The starting design is a nanobody (VHH) modelled against the helices of a bacterial four helix bundle protein.

Target sequence: MYDLEQRTLEFTKKINRYVSSLPKNISNMENGKQLIRSGGSVGANYREANDNLGKNDFLMRIKISRKEAKETIFWLELTEPLQENIPIKQNLLQEAEELMKIFSAILKNSK

Starting nanobody: QLQLVESGGGLVQPGGSLRLSCEASGFTVRNYDIYWYRQAPGKQRELVAFILTNGAIYYADSVKGRFTISRDNAKNTVYLQMNSLRPEDTAIYYCAKSASGSSTGLYYWGKGTPVTVSS

Here is the predicted structure of the unmutated complex.
Amino acid sequence: MYDLEQRTLEFTKKINRYVSSLPKNISNMENGKQLIRSGGSVGANYREANDNLGKNDFLMRIKISRKEAKETIFWLELTEPLQENIPIKQNLLQEAEELMKIFSAILKNSK
Amino acid sequence: QLQLVESGGGLVQPGGSLRLSCEASGFTVRNYDIYWYRQAPGKQRELVAFILTNGAIYYADSVKGRFTISRDNAKNTVYLQMNSLRPEDTAIYYCAKSASGSSTGLYYWGKGTPVTVSS
Repeated sequence: MYDLEQRTLEFTKKINRYVSSLPKNISNMENGKQLIRSGGSVGANYREANDNLGKNDFLMRIKISRKEAKETIFWLELTEPLQENIPIKQNLLQEAEELMKIFSAILKNSK
Repeated sequence: QLQLVESGGGLVQPGGSLRLSCEASGFTVRNYDIYWYRQAPGKQRELVAFILTNGAIYYADSVKGRFTISRDNAKNTVYLQMNSLRPEDTAIYYCAKSASGSSTGLYYWGKGTPVTVSS
């Protein structure tokens, strides 16, 4: 899935940039670490799905990518950006939700 | 240069039908995931439907059963057939391609085609 590899990579890059922009307090630092991990895992597991060892491995990797997108929503919600960056947070939340819908469609289409 | 051109919008009464077209140039539509979004004035964009390269299809709950997405590779076009239209379907409709092959990582967006559903 060539397009989705690039889309998830750009998602990860935007997450990293967003975390770098967070005010540095204890909660933002700790939640930001989790956000970077979960955001990166979305694309990494999708790339692993494209190099799968069989259909069961593919489906497992897609399920993990969807789970990591859902987890990314949780960590995004816990971060407190500067007011000027609230629209960036909302755009990332929407992208994570759309990625979950895409992974769900892939799972439904795979038989 | 890569382009997406939407067409087929217009004014229609509730219960009517429209077929939107998303014609691609500069790339082969079969090789990319194609998405339909809509945006009403003052509202956030909404994902309406998509068709992935592997044939997987999605419809938003608000349009499921009324809208149908299809791909015509010979015409390099993706269609959105919209039946049983309702006033809440009023929006500008955009097709988008994921950013593969783009330096910005953004989706290529068409200019949009307005759809108005009013009694």

Residues are numbered sequentially along each chain, not by an antibody scheme. The structures and binding effects described here, however plausible, are computed rather than measured.

The nanobody's CDR2 region lays F50, L52, A56 and Y58 across a target patch formed by K101, I102, A105, I106 and N109. Its framework takes part too: Y37 hydrogen-bonds to target E98, and Q44 and R45 to target Q94. CDR1 and CDR3 meet the start of the target chain, around D3 and R7.

Each candidate makes swaps in the working design, the best nanobody so far.

## Candidate 1: T53L + T104Y

Binder T53 in CDR2 only brushes target M1, and T104 in CDR3 grazes target E10. What happens when both grow larger?

Predicted binding is weaker, and the starting design stays. No reliable pose emerges, so contacts cannot explain the loss, and neither swap can be singled out.

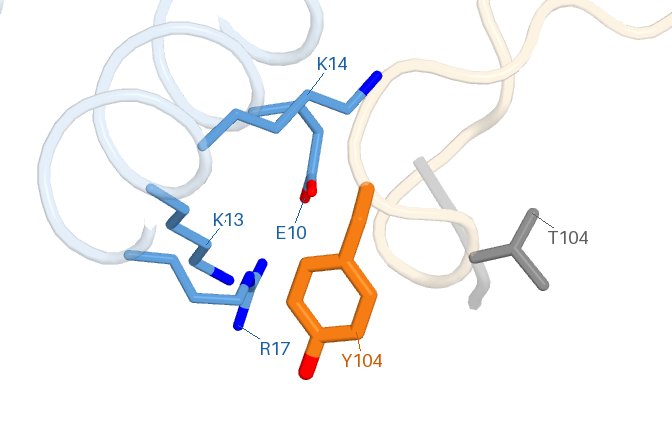
T104Y, laid onto the earlier pose, near target E10, K13, K14 and R17, with the old side chain gray, the new one orange and target residues blue. Dashes in these pictures mark polar contacts in a single prediction; the text goes by what most predictions agree on, which may be fewer bonds.

## Candidate 2: Y35F + Y107F

Binder Y35 rests against target I102, while Y107 lies against target R7 and hydrogen-bonds to it. What does removing both hydroxyls do?

Predicted binding is greatly reduced, and the pair is dropped. The nanobody's placement becomes uncertain. Lost hydrogen bonding may contribute, but this does not show that either hydroxyl is needed on its own.

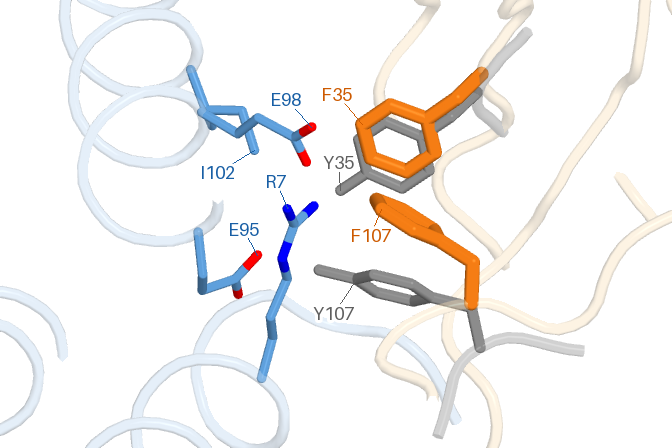
Y35F + Y107F with target R7, E95, E98 and I102.

## Candidate 3: F50L + Y107W

Binder F50 covers target K101, I102 and A105, and Y107 bonds to target R7. How does shrinking the first and enlarging the second play out?

The pair is predicted to diminish binding sharply and is discarded. No dependable pose is found. Leucine might cover the patch less well, or tryptophan might fit poorly, but the effects cannot be separated.

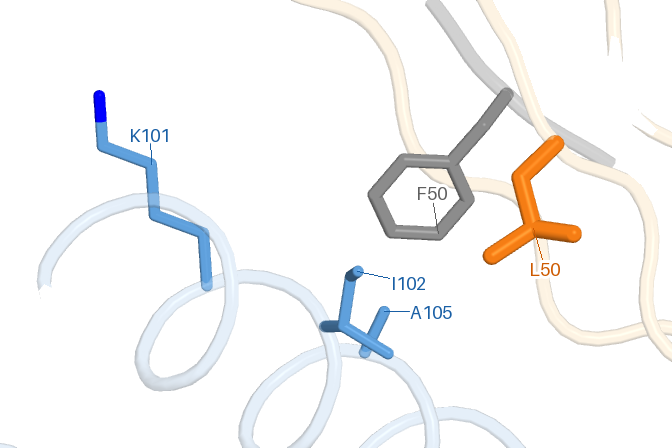
F50L with target K101, I102 and A105.

## Candidate 4: D33P

Binder D33 in CDR1 has a backbone hydrogen bond with target D3, and their negative charges lie close together. What does proline do here?

Predicted binding is stronger, and D33P enters the working design. Proline rests against target D3 without the hydrogen bond. In this setting, relief from charge repulsion probably outweighs the lost bond.

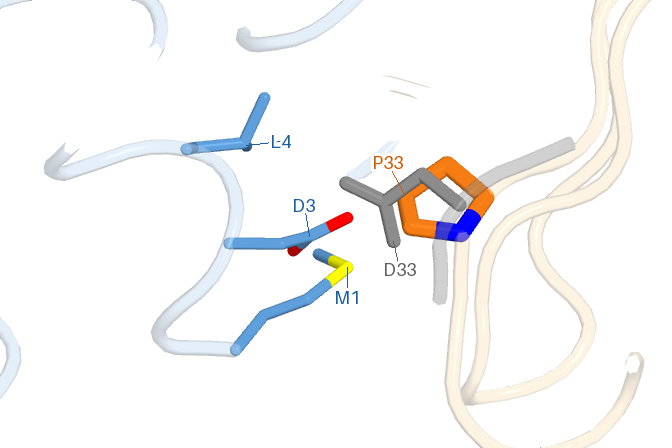
D33P with target M1, D3 and L4.

## Candidate 5: Y107L

Binder Y107 in CDR3 now hydrogen-bonds to target R7 and E95 and leans on R7. How does leucine compare?

Predicted binding is essentially unchanged, and tyrosine stays. Leucine makes no lasting contact with the target, which suggests that the tyrosine's bonds bring little net gain, perhaps because water can replace them.

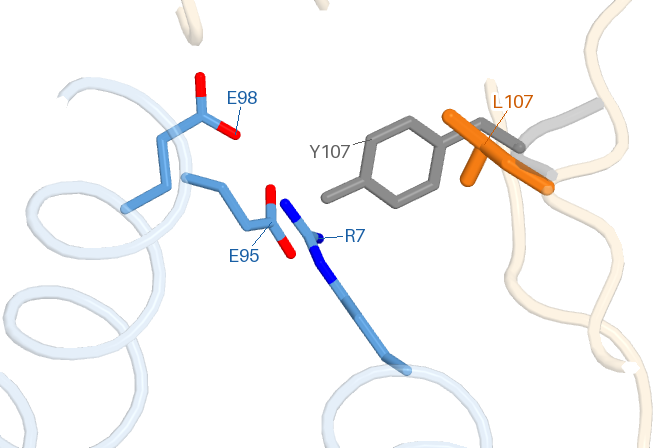
Y107L with target R7, E95 and E98.

## Candidate 6: Y58L

Binder Y58 in CDR2 lies along target K101 and hydrogen-bonds to it. What does the same substitution do here?

Predicted binding is much weaker, so Y58 remains. The variant has no trustworthy pose. A plausible reading is that tyrosine suits lysine, offering a ring for its hydrocarbon stem and a hydroxyl for its tip, whereas leucine is shorter and wholly nonpolar.

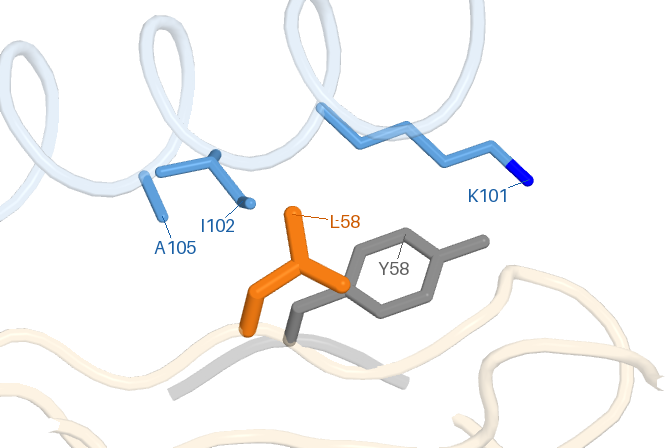
Y58L with target K101, I102 and A105.

## Candidate 7: P33D + T53I

Binder P33 touches target D3, and T53 now sits against target M1. What follows from restoring aspartate while introducing isoleucine?

Predicted binding is sharply reduced, and neither swap is kept. The pose shifts, D33 again brings its charge near target D3, and I53 has no steady partner. Repulsion and the lost contact with target M1 could both contribute.

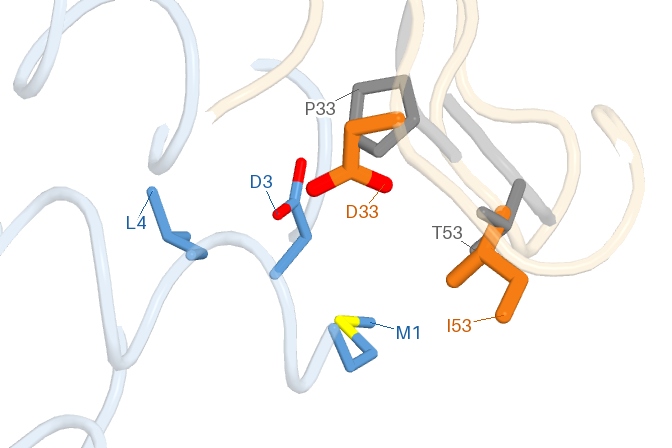
P33D + T53I with target M1, D3 and L4.

## Candidate 8: G55S

Binder G55 in CDR2 hardly reaches target N109. What is the effect of adding a small polar side chain?

Predicted binding is about the same, and glycine stays. Serine also only skims target N109, so it probably lies too far out to matter.

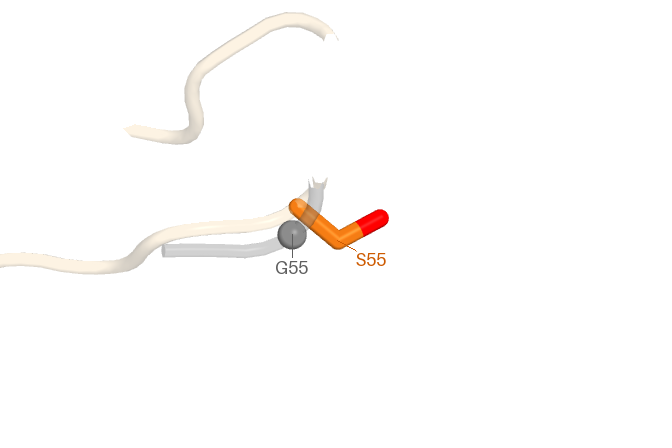
G55S, with no target residue close enough to be drawn.

## Candidate 9: L52F

Binder L52 in CDR2 nestles against target M1 and I106. How does a larger, aromatic side chain fare?

The swap is predicted to diminish binding greatly, and leucine is retained. Phenylalanine keeps those partners and adds target L4 and I102, but binder F50 loses target K101 and binder Y107 loses its bond to target E95. The ring may disturb the wider fit even as it gains local contacts.

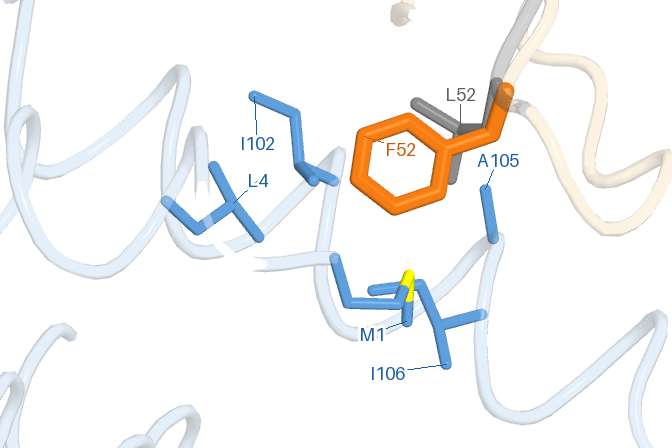
L52F with target M1, L4, I102, A105 and I106.

## Candidate 10: P33N + T53W

Binder P33 and T53 rest on target D3 and M1, respectively. What happens with a neutral amide at the first site and a broad ring at the second?

Predicted binding is improved, and both swaps join the working design. N33 contacts target D3 with a backbone hydrogen bond, and W53 lies against target M1. Elsewhere, binder S98 trades packing for hydrogen bonds with target D3, Y35 gains contact with target R7, and Q44 loses its packing against target Q94.

Asparagine plausibly offers bonding without a negative charge, while tryptophan gives methionine a wide nonpolar surface. The credit belongs to the pair.

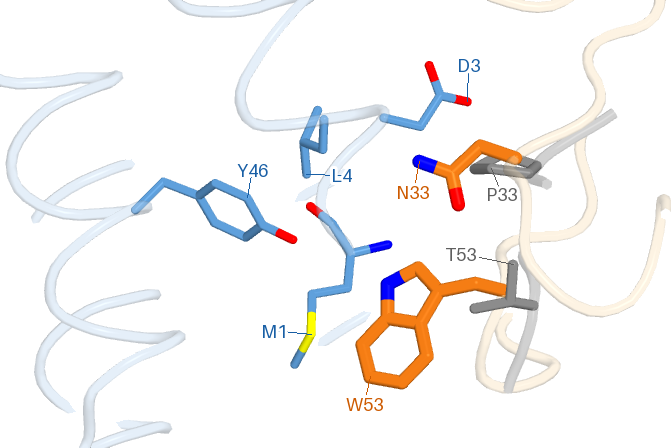
P33N + T53W with target M1, D3, L4 and Y46.

## Candidate 11: W53I

Binder W53 covers target M1. How does isoleucine, smaller but still hydrophobic, compare?

Predicted binding is weaker, so tryptophan stays. I53 merely grazes target M1 and D3. Binder Y32 and Y35 lose packing against target D3 and R7, and S98 loses its bond to the target D3 backbone, although Q44 regains packing on target Q94. Reach and breadth seem to matter here, beyond hydrophobicity.

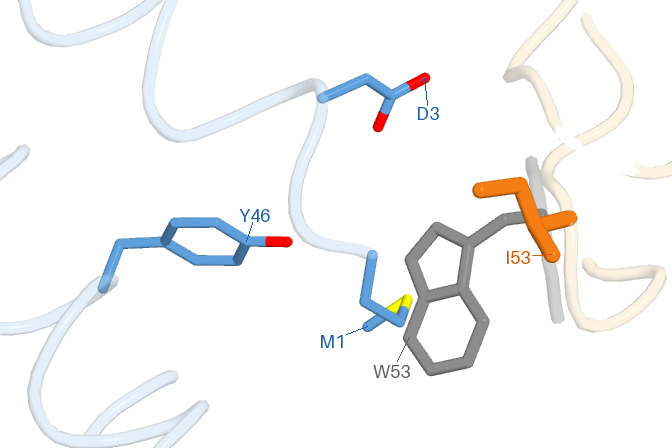
W53I with target M1, D3 and Y46.

## Candidate 12: N33Y + I57M

Binder N33 touches target D3 and shares a backbone hydrogen bond with it, while I57 in CDR2 just brushes target A105. What do tyrosine and methionine bring?

Predicted binding is far weaker, and the pair is set aside. No clear pose is available to interpret. Tyrosine may crowd the site, but an effect of I57M cannot be excluded.

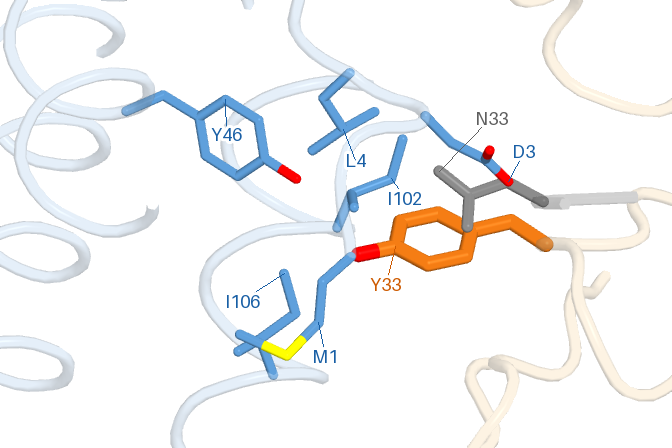
N33Y with target M1, D3, L4, Y46, I102 and I106.

## Candidate 13: N33W

What if binder N33, still held against target D3, becomes tryptophan with nothing else changed?

This swap is predicted to diminish binding severely, and asparagine remains. Again the nanobody cannot be placed with confidence. Together with the previous candidate, this suggests that position 33 lacks room for a large ring.

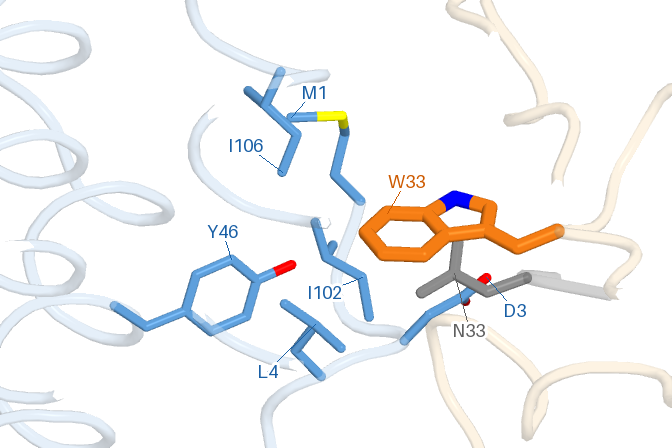
N33W with target M1, D3, L4, Y46, I102 and I106.

## Candidate 14: Y35F

Binder Y35 in CDR1 now hydrogen-bonds to target R7 and touches both R7 and I102. What does removing only its hydroxyl do?

Predicted binding is effectively unchanged, and Y35 stays. Phenylalanine holds on to target I102 but not R7, and backbone hydrogen bonds linking binder N33 and S98 with target D3 disappear. The ring alone appears sufficient in this design.

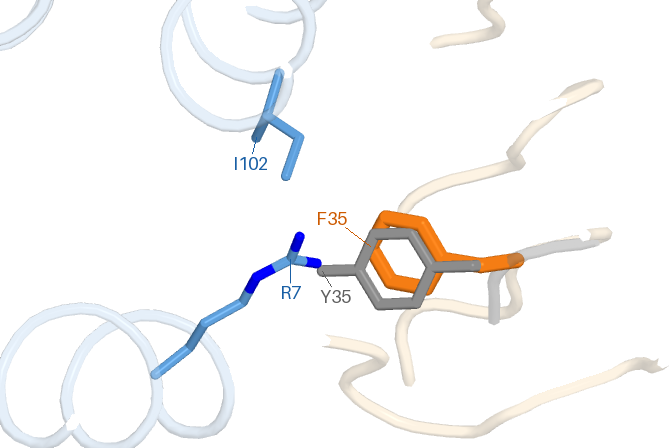
Y35F with target R7 and I102.

## Candidate 15: Y32S

Binder Y32 in CDR1 leans against target D3. What happens when it shrinks to serine?

The swap is predicted to boost binding and is carried forward. S32 scarcely touches target D3, but binder K97 in CDR3 now forms a salt bridge with that aspartate. Hydrogen bonds from binder Y35, Y58 and S98 to target R7, K101 and D3, respectively, are lost. Removing the ring may let lysine reach the acid, a pairing that apparently outweighs those losses.

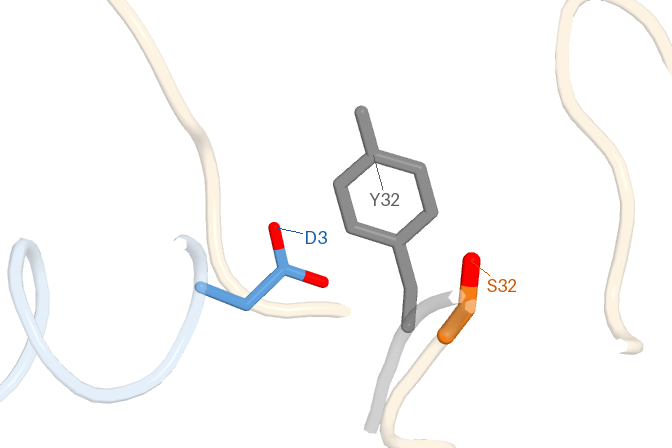
Y32S with target D3.

## Candidate 16: N54H + T104S

Binder N54 in CDR2 has a backbone hydrogen bond with target N109, and T104 lightly touches target E10. How do histidine and serine compare?

Predicted binding is reduced, and the working design stands. H54 rests on target I106 instead of bonding to N109, and S104 has no stable contact. The lost bond is a plausible cause, though neither swap is tested alone.

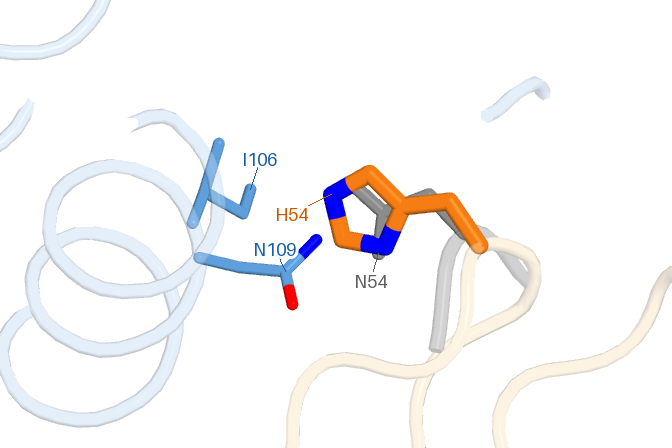
N54H with target I106 and N109.

## Candidate 17: N33D

Binder N33 now only grazes target D3 and L4. What does aspartate do in these surroundings?

Predicted binding is roughly unchanged, and N33 stays. D33 packs against target D3 with a backbone hydrogen bond, despite their like charges. Binder Y35 regains its bond to target R7, while W53 loses contact with target I106. The gains, or the positive charge of binder K97, may offset the repulsion, so aspartate's cost seems to depend on its neighbours.

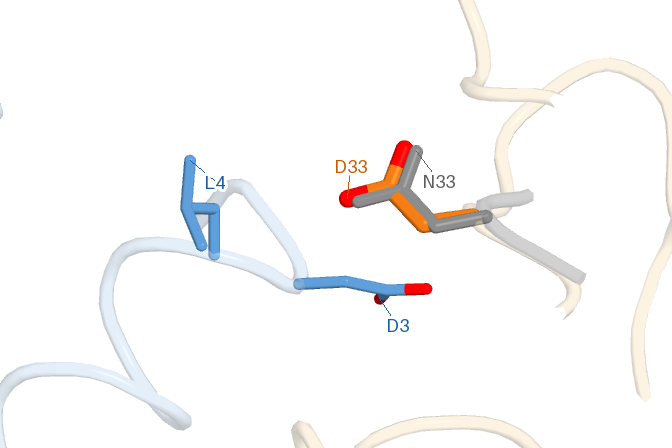
N33D with target D3 and L4.

## Candidate 18: S98G + G105Y

In the binder's CDR3, S98 sits against target D3, and G105 skims target Q6 and E10. What comes of removing one side chain and adding another?

Predicted binding is much the same, and the pair is not adopted. G98 hardly meets target D3, and Y105 finds no steady partner. Binder L106 gains packing on target R7 as Y37 loses its bond to that arginine, so small effects may cancel.

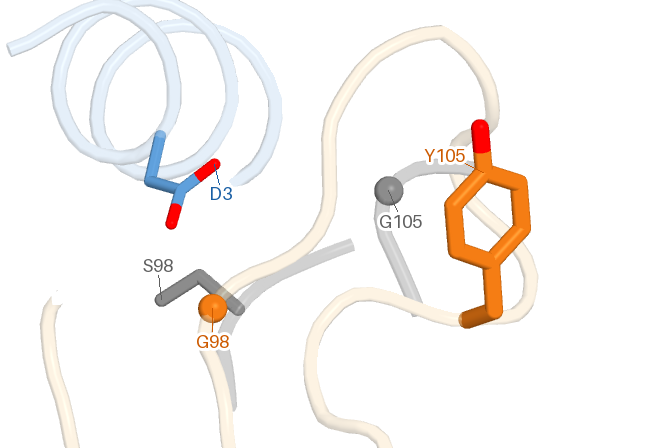
S98G + G105Y near target D3, with the old binder laid onto the new pose.

## What this target wants

The best design carries Y32S + D33N + T53W relative to the start, and its predicted binding is far stronger, with a confidently modelled interface.

Final nanobody: QLQLVESGGGLVQPGGSLRLSCEASGFTVRNSNIYWYRQAPGKQRELVAFILWNGAIYYADSVKGRFTISRDNAKNTVYLQMNSLRPEDTAIYYCAKSASGSSTGLYYWGKGTPVTVSS

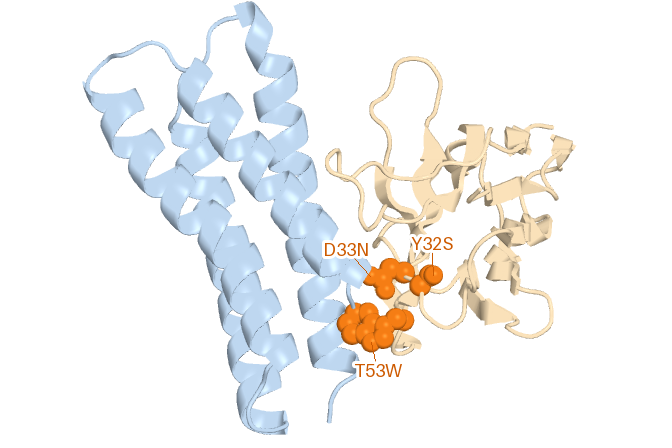
The whole final complex, with the target pale blue, the binder pale orange and the side chains of Y32S + D33N + T53W as orange spheres.

Over the target patch from K101 to N109, the predictions favor a closely fitted, largely nonpolar binder surface: leucine at 52 and tyrosine at 58, with F50 and the hydrogen-bonding N54 supported less directly by paired swaps. Binder Y35 adds a ring against target I102. Framework Y37, Q44, R45 and L47 hold target Q94 and E98, though no candidate tests them.

At the start of the target chain, they favor a broad aromatic at binder position 53 for target M1, a small residue at 32, and binder K97 paired with target D3. Binder position 33 does best compact and neutral, although the final surroundings tolerate aspartate.

The predictions argue against large rings at binder positions 33 and 52, and against smaller aliphatic side chains at 53 and 58. Y35F and Y107L are each tolerated alone, but both paired swaps involving position 107 greatly reduce predicted binding in the starting design, so such combinations call for caution.